The target is the mycothiol-dependent maleylpyruvate isomerase metal-binding domain-containing protein from Paenibacillaceae.

Target sequence: MVTIAEVSQDLERFTIFISNLIPYSDDVLCTPIVGTWSIRDIISHIMGWDKNFSKTLNQVINNEEVKLEEHHDVQAFNEASVAFGRKMKLQDLLQEAISQRKQLTVKLNMVSESAFVRQFHNSAYTLETFLQEMFINHDKYHEEQIRKYLQTVR

Starting minibinder: SVAELFEEARELLRRARDKLVESDDEDDEIAADPDFFDTLTQAFRFASSKINEAAFRELIAYLERLLAE

This is the structural model for those sequences.
């Protein structure tokens, strides 16, 4: 059985990944690597979804009716997240992304183990499987994109 | 069952993710689209949130075609 602690640790590992990006130059972190998106854009994109889900976790913690925000236009949501990050100083963005992920895991650790593994929002998900697919596996996808590019820089 | 479709779609998404990351073809419009994997993930989220068998079957069929290419 996968525990809250194990999932929290997996989510937290992304903050270490971001920390490892800090020494790279602005040119490296701002060069487009997937279409028009650079590494800093990918970080902004992930941070956007972290901030969005932090609101959902507040509902779970407070025993409120959980409302998953519907983003029928994923491209518009992602573009807004990227645009937001582009207004930040690069190193401030990296630190904010770390902070937002840590805040998310703090909130996750306030959820009971029973709430973690039962049906989430009357859907096919548990909170566990939602976090696995929408966050942990999504992180891994982008981490591999970034690693593949960084190998070509050196 | 919906549970079986859910797990099948998860498996196919993982395989599609790996295929997309491994692509080196710069002319591949799918690999160059930064939103493409998110679109697949959101389709999976939609089918899962609505417990929609037809949406799962549609996504599974699409992913199988993608992986066959």
């Amino acid at each position: 059985m996968v525990t809250i602690a194990e999932v929290s640790q997996d989510l937290e590992r992304f903050t270490i990944f971001i920390s490892n990006l800090i020494p790279y130059s602005d040119d490296v972190l701002c060069t487009p690597i997937v279409g028009t998106w650079s590494i800093r854009d990918i970080i902004s994109h992930i941070m956007g979804w972290d901030k969005n889900f932090s609101k959902t976790l507040n509902q779970v913690i407070n025993n409120e009716e959980v409302k998953l925000e519907e983003h029928h236009d994923v491209q518009a949501f992602n573009e807004a997240s990227v645009a937001f990050g582009r207004k930040m100083k690069l190193q401030d963005l990296l630190q904010e992304a770390i902070s937002q992920r840590k805040q998310l895991t703090v909130k996750l650790n306030m959820v009971s183990e029973s709430a973690f593994v039962r049906q989430f929002h009357n859907s096919a998900y548990t909170l566990e499987t939602f976090l696995q697919e929408m966050f942990i596996n999504h992180d891994k996808y982008h981490e591999e994109q970034i690693r593949k590019y960084l190998q070509t820089v050196r | 069952s919906v549970a079986e479709l859910f797990e099948e779609a998860r498996e196919l998404l993982r395989r599609a993710r790996d295929k997309l990351v491994e692509s080196d073809d710069e002319d591949d419009e799918i690999a160059a689209d930064p939103d493409f994997f998110d679109t697949l993930t959101q389709a999976f989220r939609f089918a899962s949130s609505k417990i929609n068998e037809a949406a799962f079957r549609e996504l599974i069929a699409y992913l199988e075609r993608l992986l066959a290419e």

Nothing here was tested at the bench: the structures and all effects on binding are a model's predictions.

The first step swapped two residues in the binder's first helix, F6M and L20M, and predicted binding was sharply reduced. The F6 ring had rested against target residues A124, Y125 and T129, while L20 only grazed the target's Y141. The variant could not be placed on the target with confidence. Trading a flat ring for a flexible methionine may have been costly, but either swap could have been responsible.

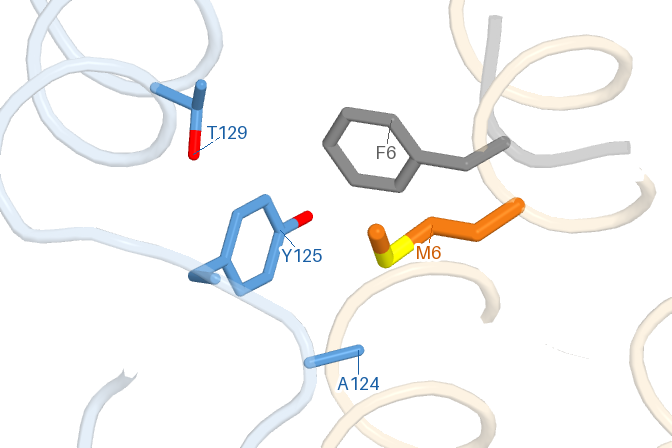
F6M beside target residues A124, Y125 and T129, with the old side chain in gray, the new one in orange and the target's residues in blue. Each close-up shows one of several predicted models, with close polar atoms joined by dashes; the text counts only contacts that most of the models share.

Step two combined A32G, in the loop after the first helix, with F37Q in the second helix. Predicted binding was essentially unchanged. Glycine preserved the hydrogen bond to the target's G35, which runs between backbones and needs no side chain. Glutamine still lay against the target's Y141, though it lost phenylalanine's contact with H138. The starting design remained the current lead.

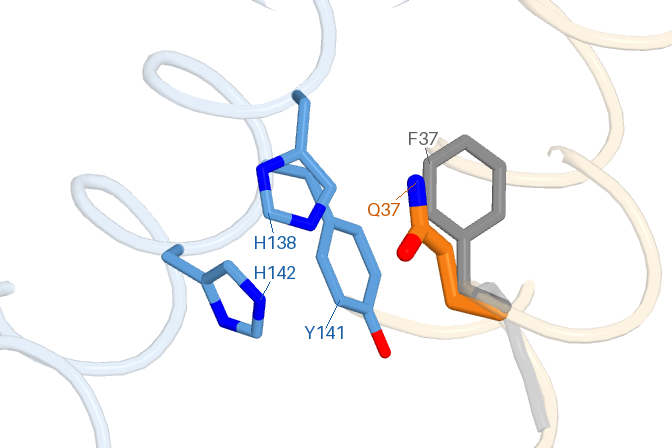
F37Q with target residues H138, Y141 and H142.

Next came R45H in the second helix, and the modelled interface improved. Arginine had hydrogen-bonded to the backbone of the target's E69 and leaned on F130 and M134. Histidine kept the M134 contact and both packed against and hydrogen-bonded to the target's Y125. A compact polar ring seemed to suit this partly aromatic patch, even though the binder's loop lost its contacts from A32 to G35 and from P34 to W37. This design became the current lead.

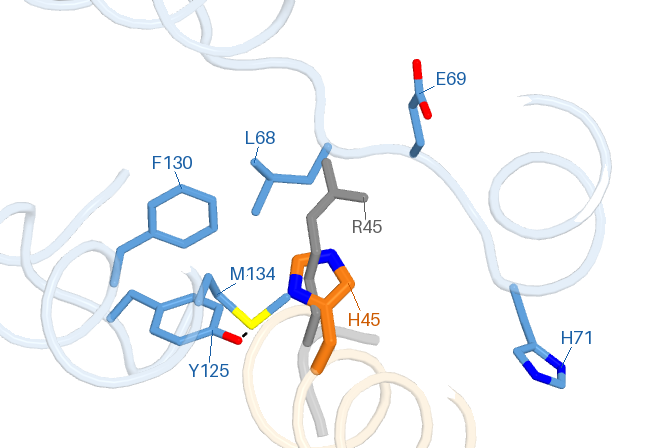
R45H among target residues L68, E69, H71, Y125, F130 and M134.

F6Y and V21T, both in the first helix, together brought a large predicted loss. F6 had covered the target's A124, Y125 and T129, and V21 had sat against Y141 and E144, its backbone bonded to K148. No reliable binding arrangement emerged for the variant. Each swap put a hydroxyl on a nonpolar side chain, which can be costly if it is buried without a partner, but their effects could not be separated.

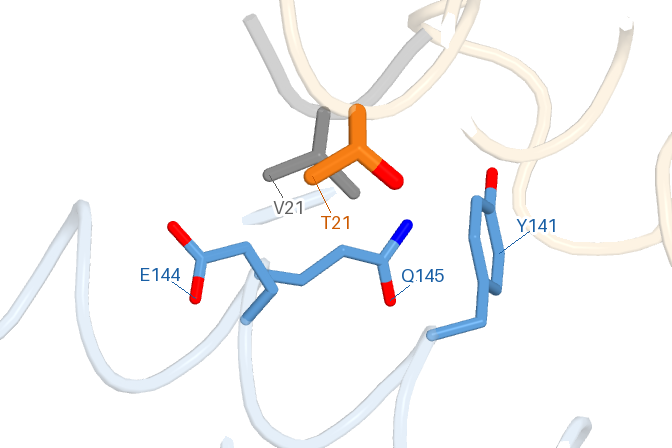
V21T near target residues Y141, E144 and Q145.

Step five made F6L alone, and the modelled interaction got weaker. Leucine still reached the target's A124 but no longer Y125 or T129, and the return of the binder's loop contacts with G35 and W37 did not compensate. Being hydrophobic was apparently not enough here: the patch seemed to favor the breadth of phenylalanine's ring.

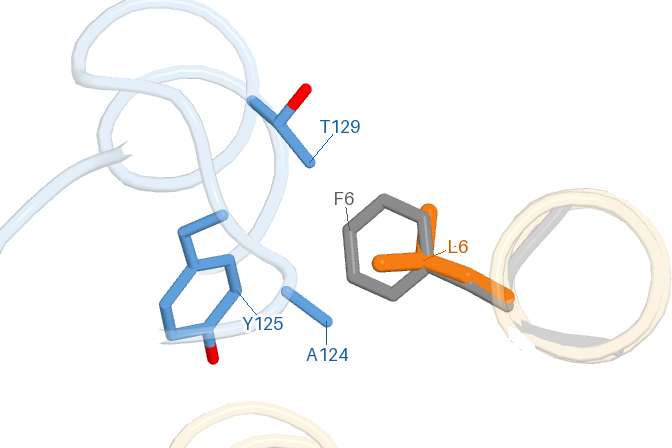
F6L facing target residues A124, Y125 and T129.

When F6L was paired with E22H, at the far end of the same helix, the modelled interface deteriorated badly. Leucine again held only the target's A124, and the loop contacts again returned. E22 had skimmed the target's K148, while histidine skimmed both K148 and E144. The larger loss than with F6L alone suggested that histidine added a cost, though such faint contacts did little to explain it.

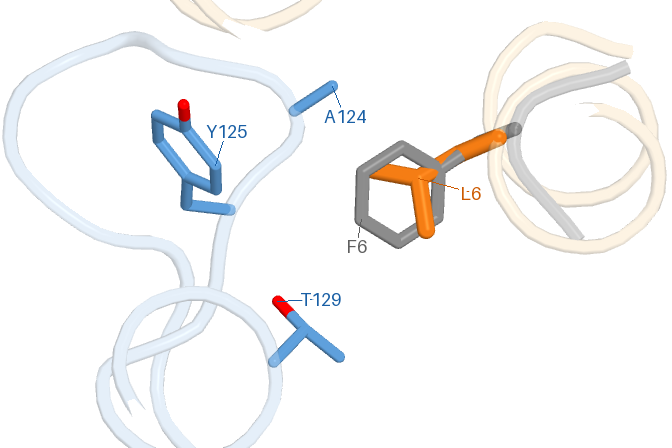
F6L with target residues A124, Y125 and T129.

Step seven changed neighbouring turns of the first helix with F6Q and R10H. Predicted binding was greatly reduced. Beside the patch covered by F6, R10 had packed against the target's T129 and E133 and formed a salt bridge with E133. The model found no convincing placement for the variant. Glutamine is polar and histidine is short and mostly uncharged, so the pair plausibly gave up both nonpolar packing and charge pairing.

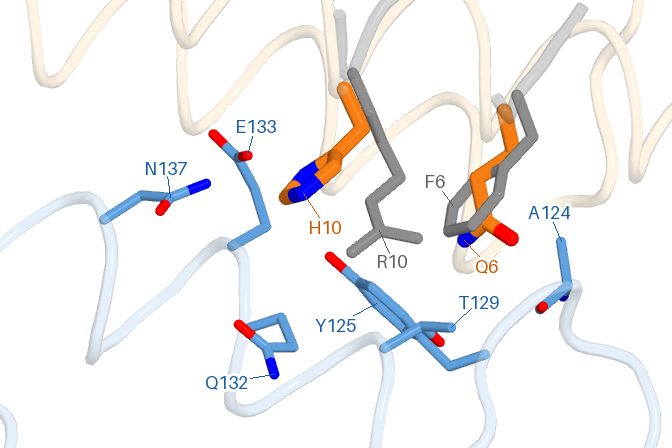
R10H and F6Q alongside target residues A124, Y125, T129, Q132, E133 and N137.

The charge reversal E22K, at the end of the first helix, left predicted binding about the same. Glutamate's glancing contact with the target's K148 disappeared, and lysine found no lasting partner. That attraction probably contributed little, as is common for charges exposed at the rim of an interface. The swap was not kept.

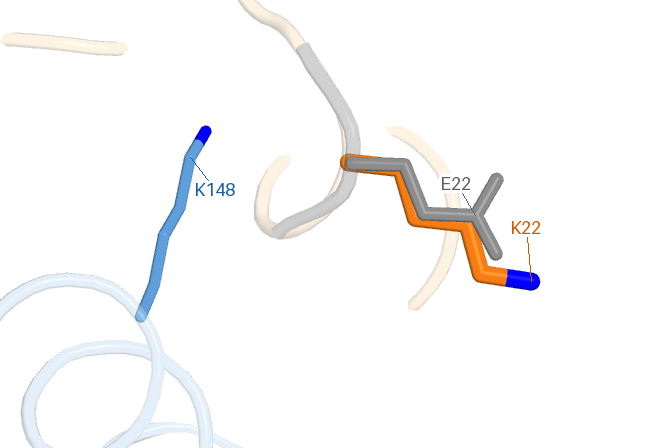
E22K near the target's K148.

P34I in the loop and F37L in the second helix came next, and the modelled interaction became much weaker. Proline had nestled against the target's V34 and G35, and phenylalanine against H138 and Y141. With both replaced, the binder's position on the target was uncertain. Proline restricts the backbone and may have helped shape the entry to the second helix, although this pair could not establish that.

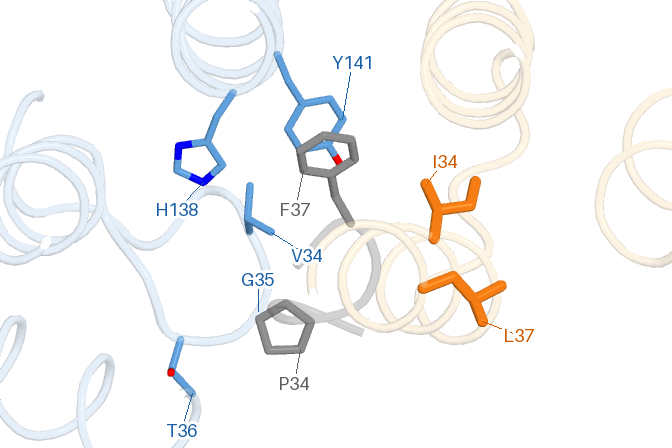
P34I and F37L, laid onto the earlier design's pose, with target residues V34, G35, T36, H138 and Y141.

Step ten, A32S in the same loop, produced no clear predicted gain or loss. Alanine had no stable target contact in the current lead. With serine, the backbone hydrogen bond to the target's G35 reappeared, as did the packing of the binder's P34 on W37. These contacts seemed to come and go without deciding much, and alanine stayed.

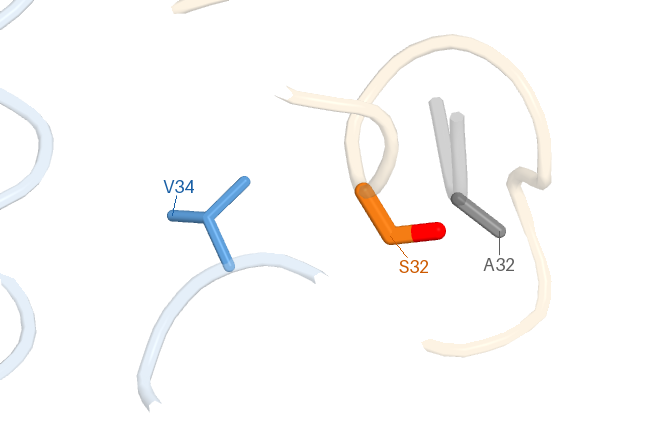
A32S beside the target's V34.

With S48F, late in the second helix, the modelled interface deteriorated severely. Serine had lain against the target's Y125, close enough for a backbone-to-backbone hydrogen bond with A124. The phenylalanine variant had no dependable bound position. A bulky ring probably could not fit where the two chains approached so closely.

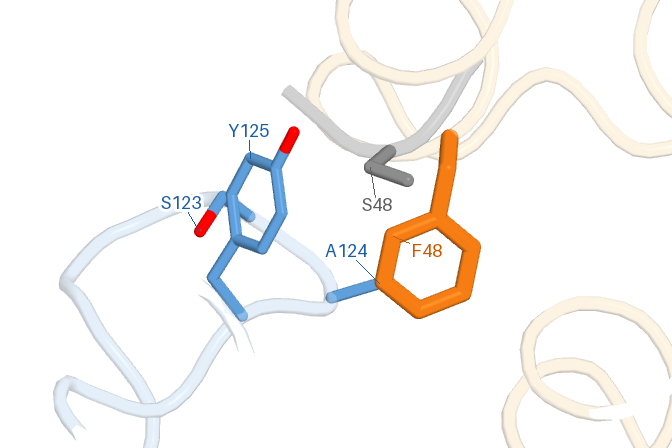
S48F, laid onto the earlier design's pose, with target residues S123, A124 and Y125.

Step twelve shrank two aromatic residues of the second helix through F37L and F44V, and predicted binding was reduced. L37 kept the target's Y141 but lost H138. F44 had packed against Y125 and E133, whereas valine hardly reached Y125. Other contacts slipped too: binder F6 with T129, R10's packing with E133, and the hydrogen bond from binder H45 to Y125. The binder's L13 now touched E133 and its loop contacts returned, but the smaller side chains apparently supported the central interface less well.

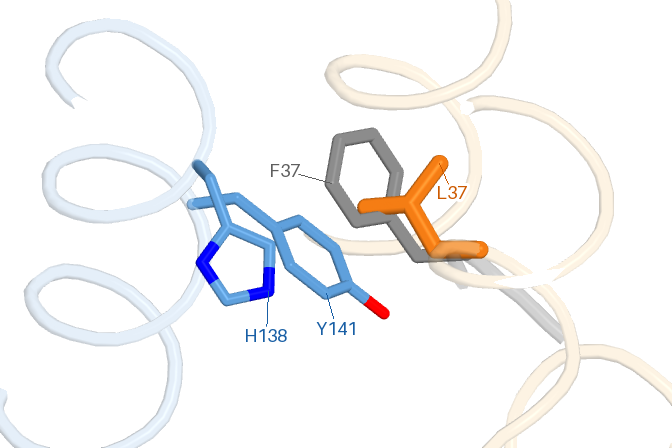
F37L against target residues H138 and Y141.

A3Q, near the start of the first helix, and F37Y in the second together made the modelled interaction stronger. Alanine had made no consistent contact, but the longer glutamine reached the backbone of the target's A124 with a hydrogen bond. Tyrosine preserved the ring packing on H138 and Y141. The new bond was an appealing explanation, though neither swap was tried alone. Both were carried into the current lead.

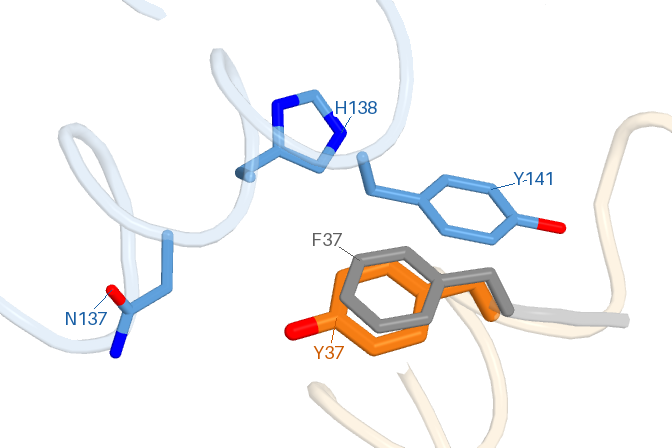
F37Y with target residues N137, H138 and Y141.

Step fourteen, R17T in the first helix with Y37N in the second, gave a predicted loss. Arginine had stretched across the target's N137 and Y141, and tyrosine across H138 and Y141. Each shorter replacement touched only Y141. A new salt bridge from the binder's R14 to the target's E133 did not make up the difference, perhaps because too much packing had gone.

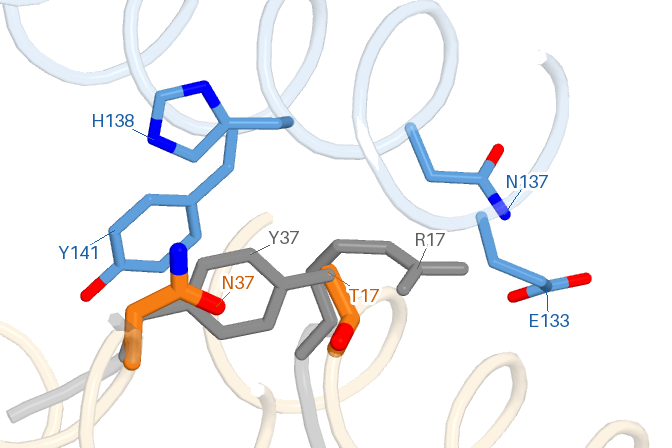
Y37N and R17T among target residues E133, N137, H138 and Y141.

R10Y followed in the first helix, and predicted binding was strongly reduced. Tyrosine still packed against the target's E133 and formed a hydrogen bond to N137, while the binder's Y37 gained one to E133. Gone were arginine's salt bridge with E133 and its contact with T129. Neutral hydrogen bonds seemed a poor exchange for a positive charge beside this glutamate, and the rigid ring may also have fitted awkwardly.

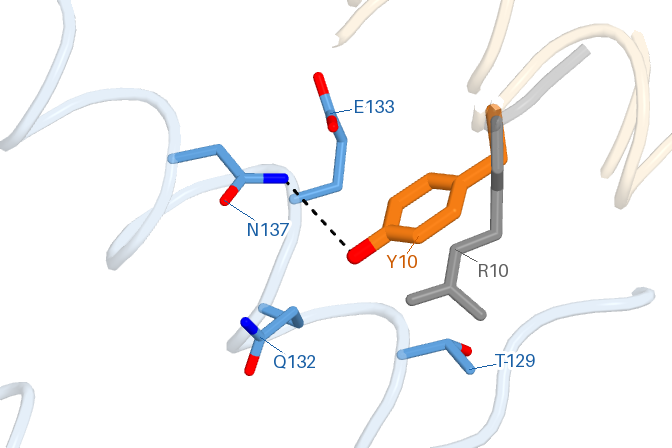
R10Y near target residues T129, Q132, E133 and N137.

Step sixteen put R10A and V21H into the first helix, and the modelled interface deteriorated. Alanine touched the target's E133 but lost the salt bridge and the T129 contact. Histidine retained valine's contacts with Y141, E144 and K148, adding packing on Q145 and a hydrogen bond to the backbone of Y141. Nearby, the binder's S23 lost its backbone bond to K148. The result again fitted a need for charge at position 10, but left histidine's own effect unresolved.

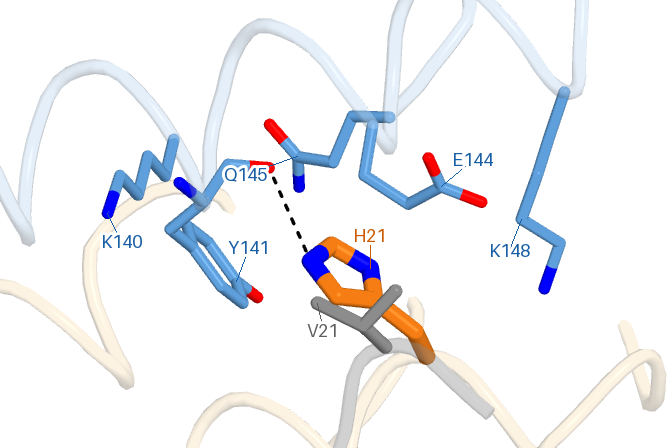
V21H with target residues K140, Y141, E144, Q145 and K148.

D35N, at the start of the second helix, and I51A, in the loop after it, yielded a large predicted gain. Aspartate had hydrogen-bonded to the target's N78. Asparagine kept that bond, added one to E79 and packed against Q75. An amide can donate a hydrogen bond to a glutamate that aspartate would repel, which may explain the better fit.

At position 51, alanine kept the target's S123 and gave up isoleucine's contact with N122. The smaller side chain may have let the binder settle closer, since its S48 gained a backbone hydrogen bond to S123, its H45 reached F130, and F56 in its third helix met A124. The swaps shared the credit, and both entered the current lead.

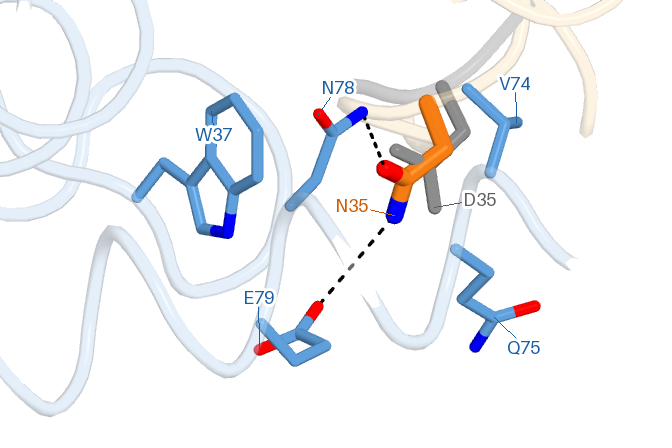
D35N among target residues W37, V74, Q75, N78 and E79.

After T41G, in the middle of the second helix, the modelled interaction was weaker. Threonine had packed against the target's M134, which glycine scarcely touched, and the binder's H45 lost its M134 contact too. Removing the side chain probably left a gap over this methionine, and glycine may also have loosened the helix.

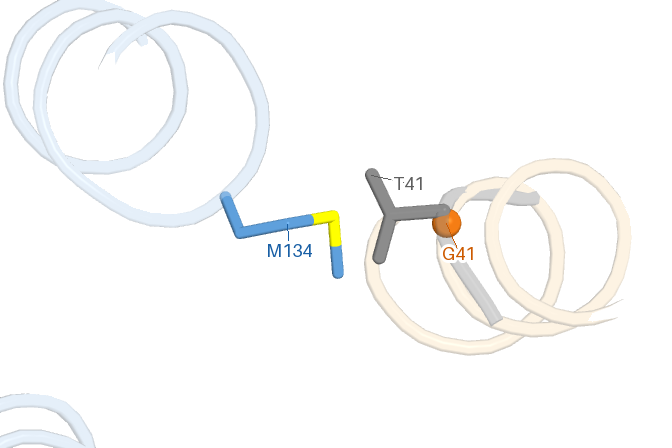
T41G next to the target's M134.

Step nineteen changed the loops on either side of the second helix with D33A and A51K. Predicted binding was heavily reduced. D33 had only brushed the target's V34, and alanine made no regular contact. Lysine kept S123, reached N122 and hydrogen-bonded to the backbone of H121. Yet the binder lost the salt bridge from R17 to E133 and the hydrogen bonds from A32 to G35 and N35 to E79. Either the long lysine or the altered loop could have shifted it on the target.

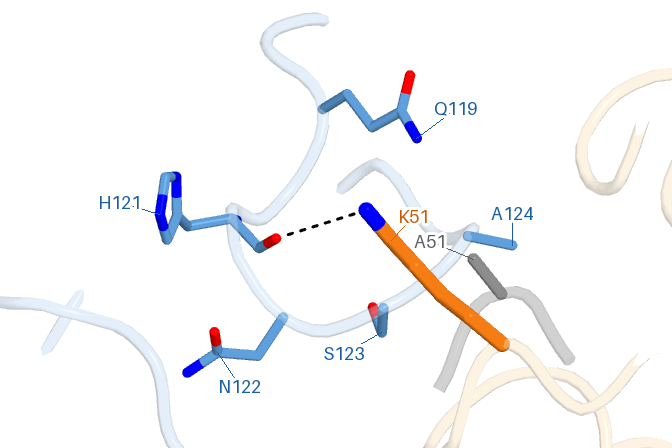
A51K with target residues Q119, H121, N122, S123 and A124.

The best design overall came from step seventeen and carried A3Q, D35N, F37Y, R45H and I51A. Its modelled interface was confident and much improved over the start.

Final minibinder: SVQELFEEARELLRRARDKLVESDDEDDEIAADPNFYDTLTQAFHFASSKANEAAFRELIAYLERLLAE

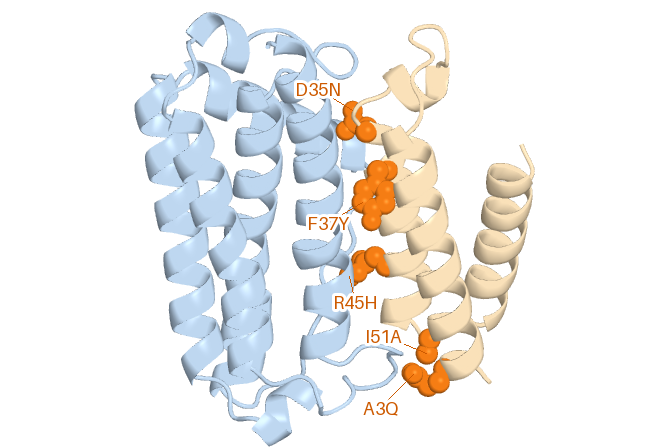
The whole final complex, with the target in pale blue, the binder in pale orange and the side chains that differ from the start as orange spheres.

Along the binder's first helix, the predictions favor phenylalanine at position 6 over the target's A124, Y125 and T129, and arginine at 10 paired with E133. The best design also has Q3 bonding to the backbone of A124, a long R17 reaching E133, N137 and Y141, and nonpolar L20 and V21 on Y141. Just beyond, binder S23 and D24 hold the target's K148. These two were never varied, nor were D38, which hydrogen-bonds to the target's W49, N78 and H138, and K50, which pairs with E70.

Along the second helix, the predictions favor a side chain such as threonine at 41 to cover the target's M134, histidine at 45 beside Y125, and a small residue at 48 where the backbones meet. With less certainty, because the swaps came in pairs, they favor a neutral amide at 35 near E79, proline just before it, rings at 37 and 44, and a small residue at 51. Glutamine at 37 was tolerated alongside A32G, and positions 22 and 32 allowed some variation. The changes to avoid are shrinking F6, removing the charge at 10, stripping 41 to glycine and crowding 48. New hydrogen bonds did not reliably bring a predicted gain when established packing or charge pairs were lost along the way.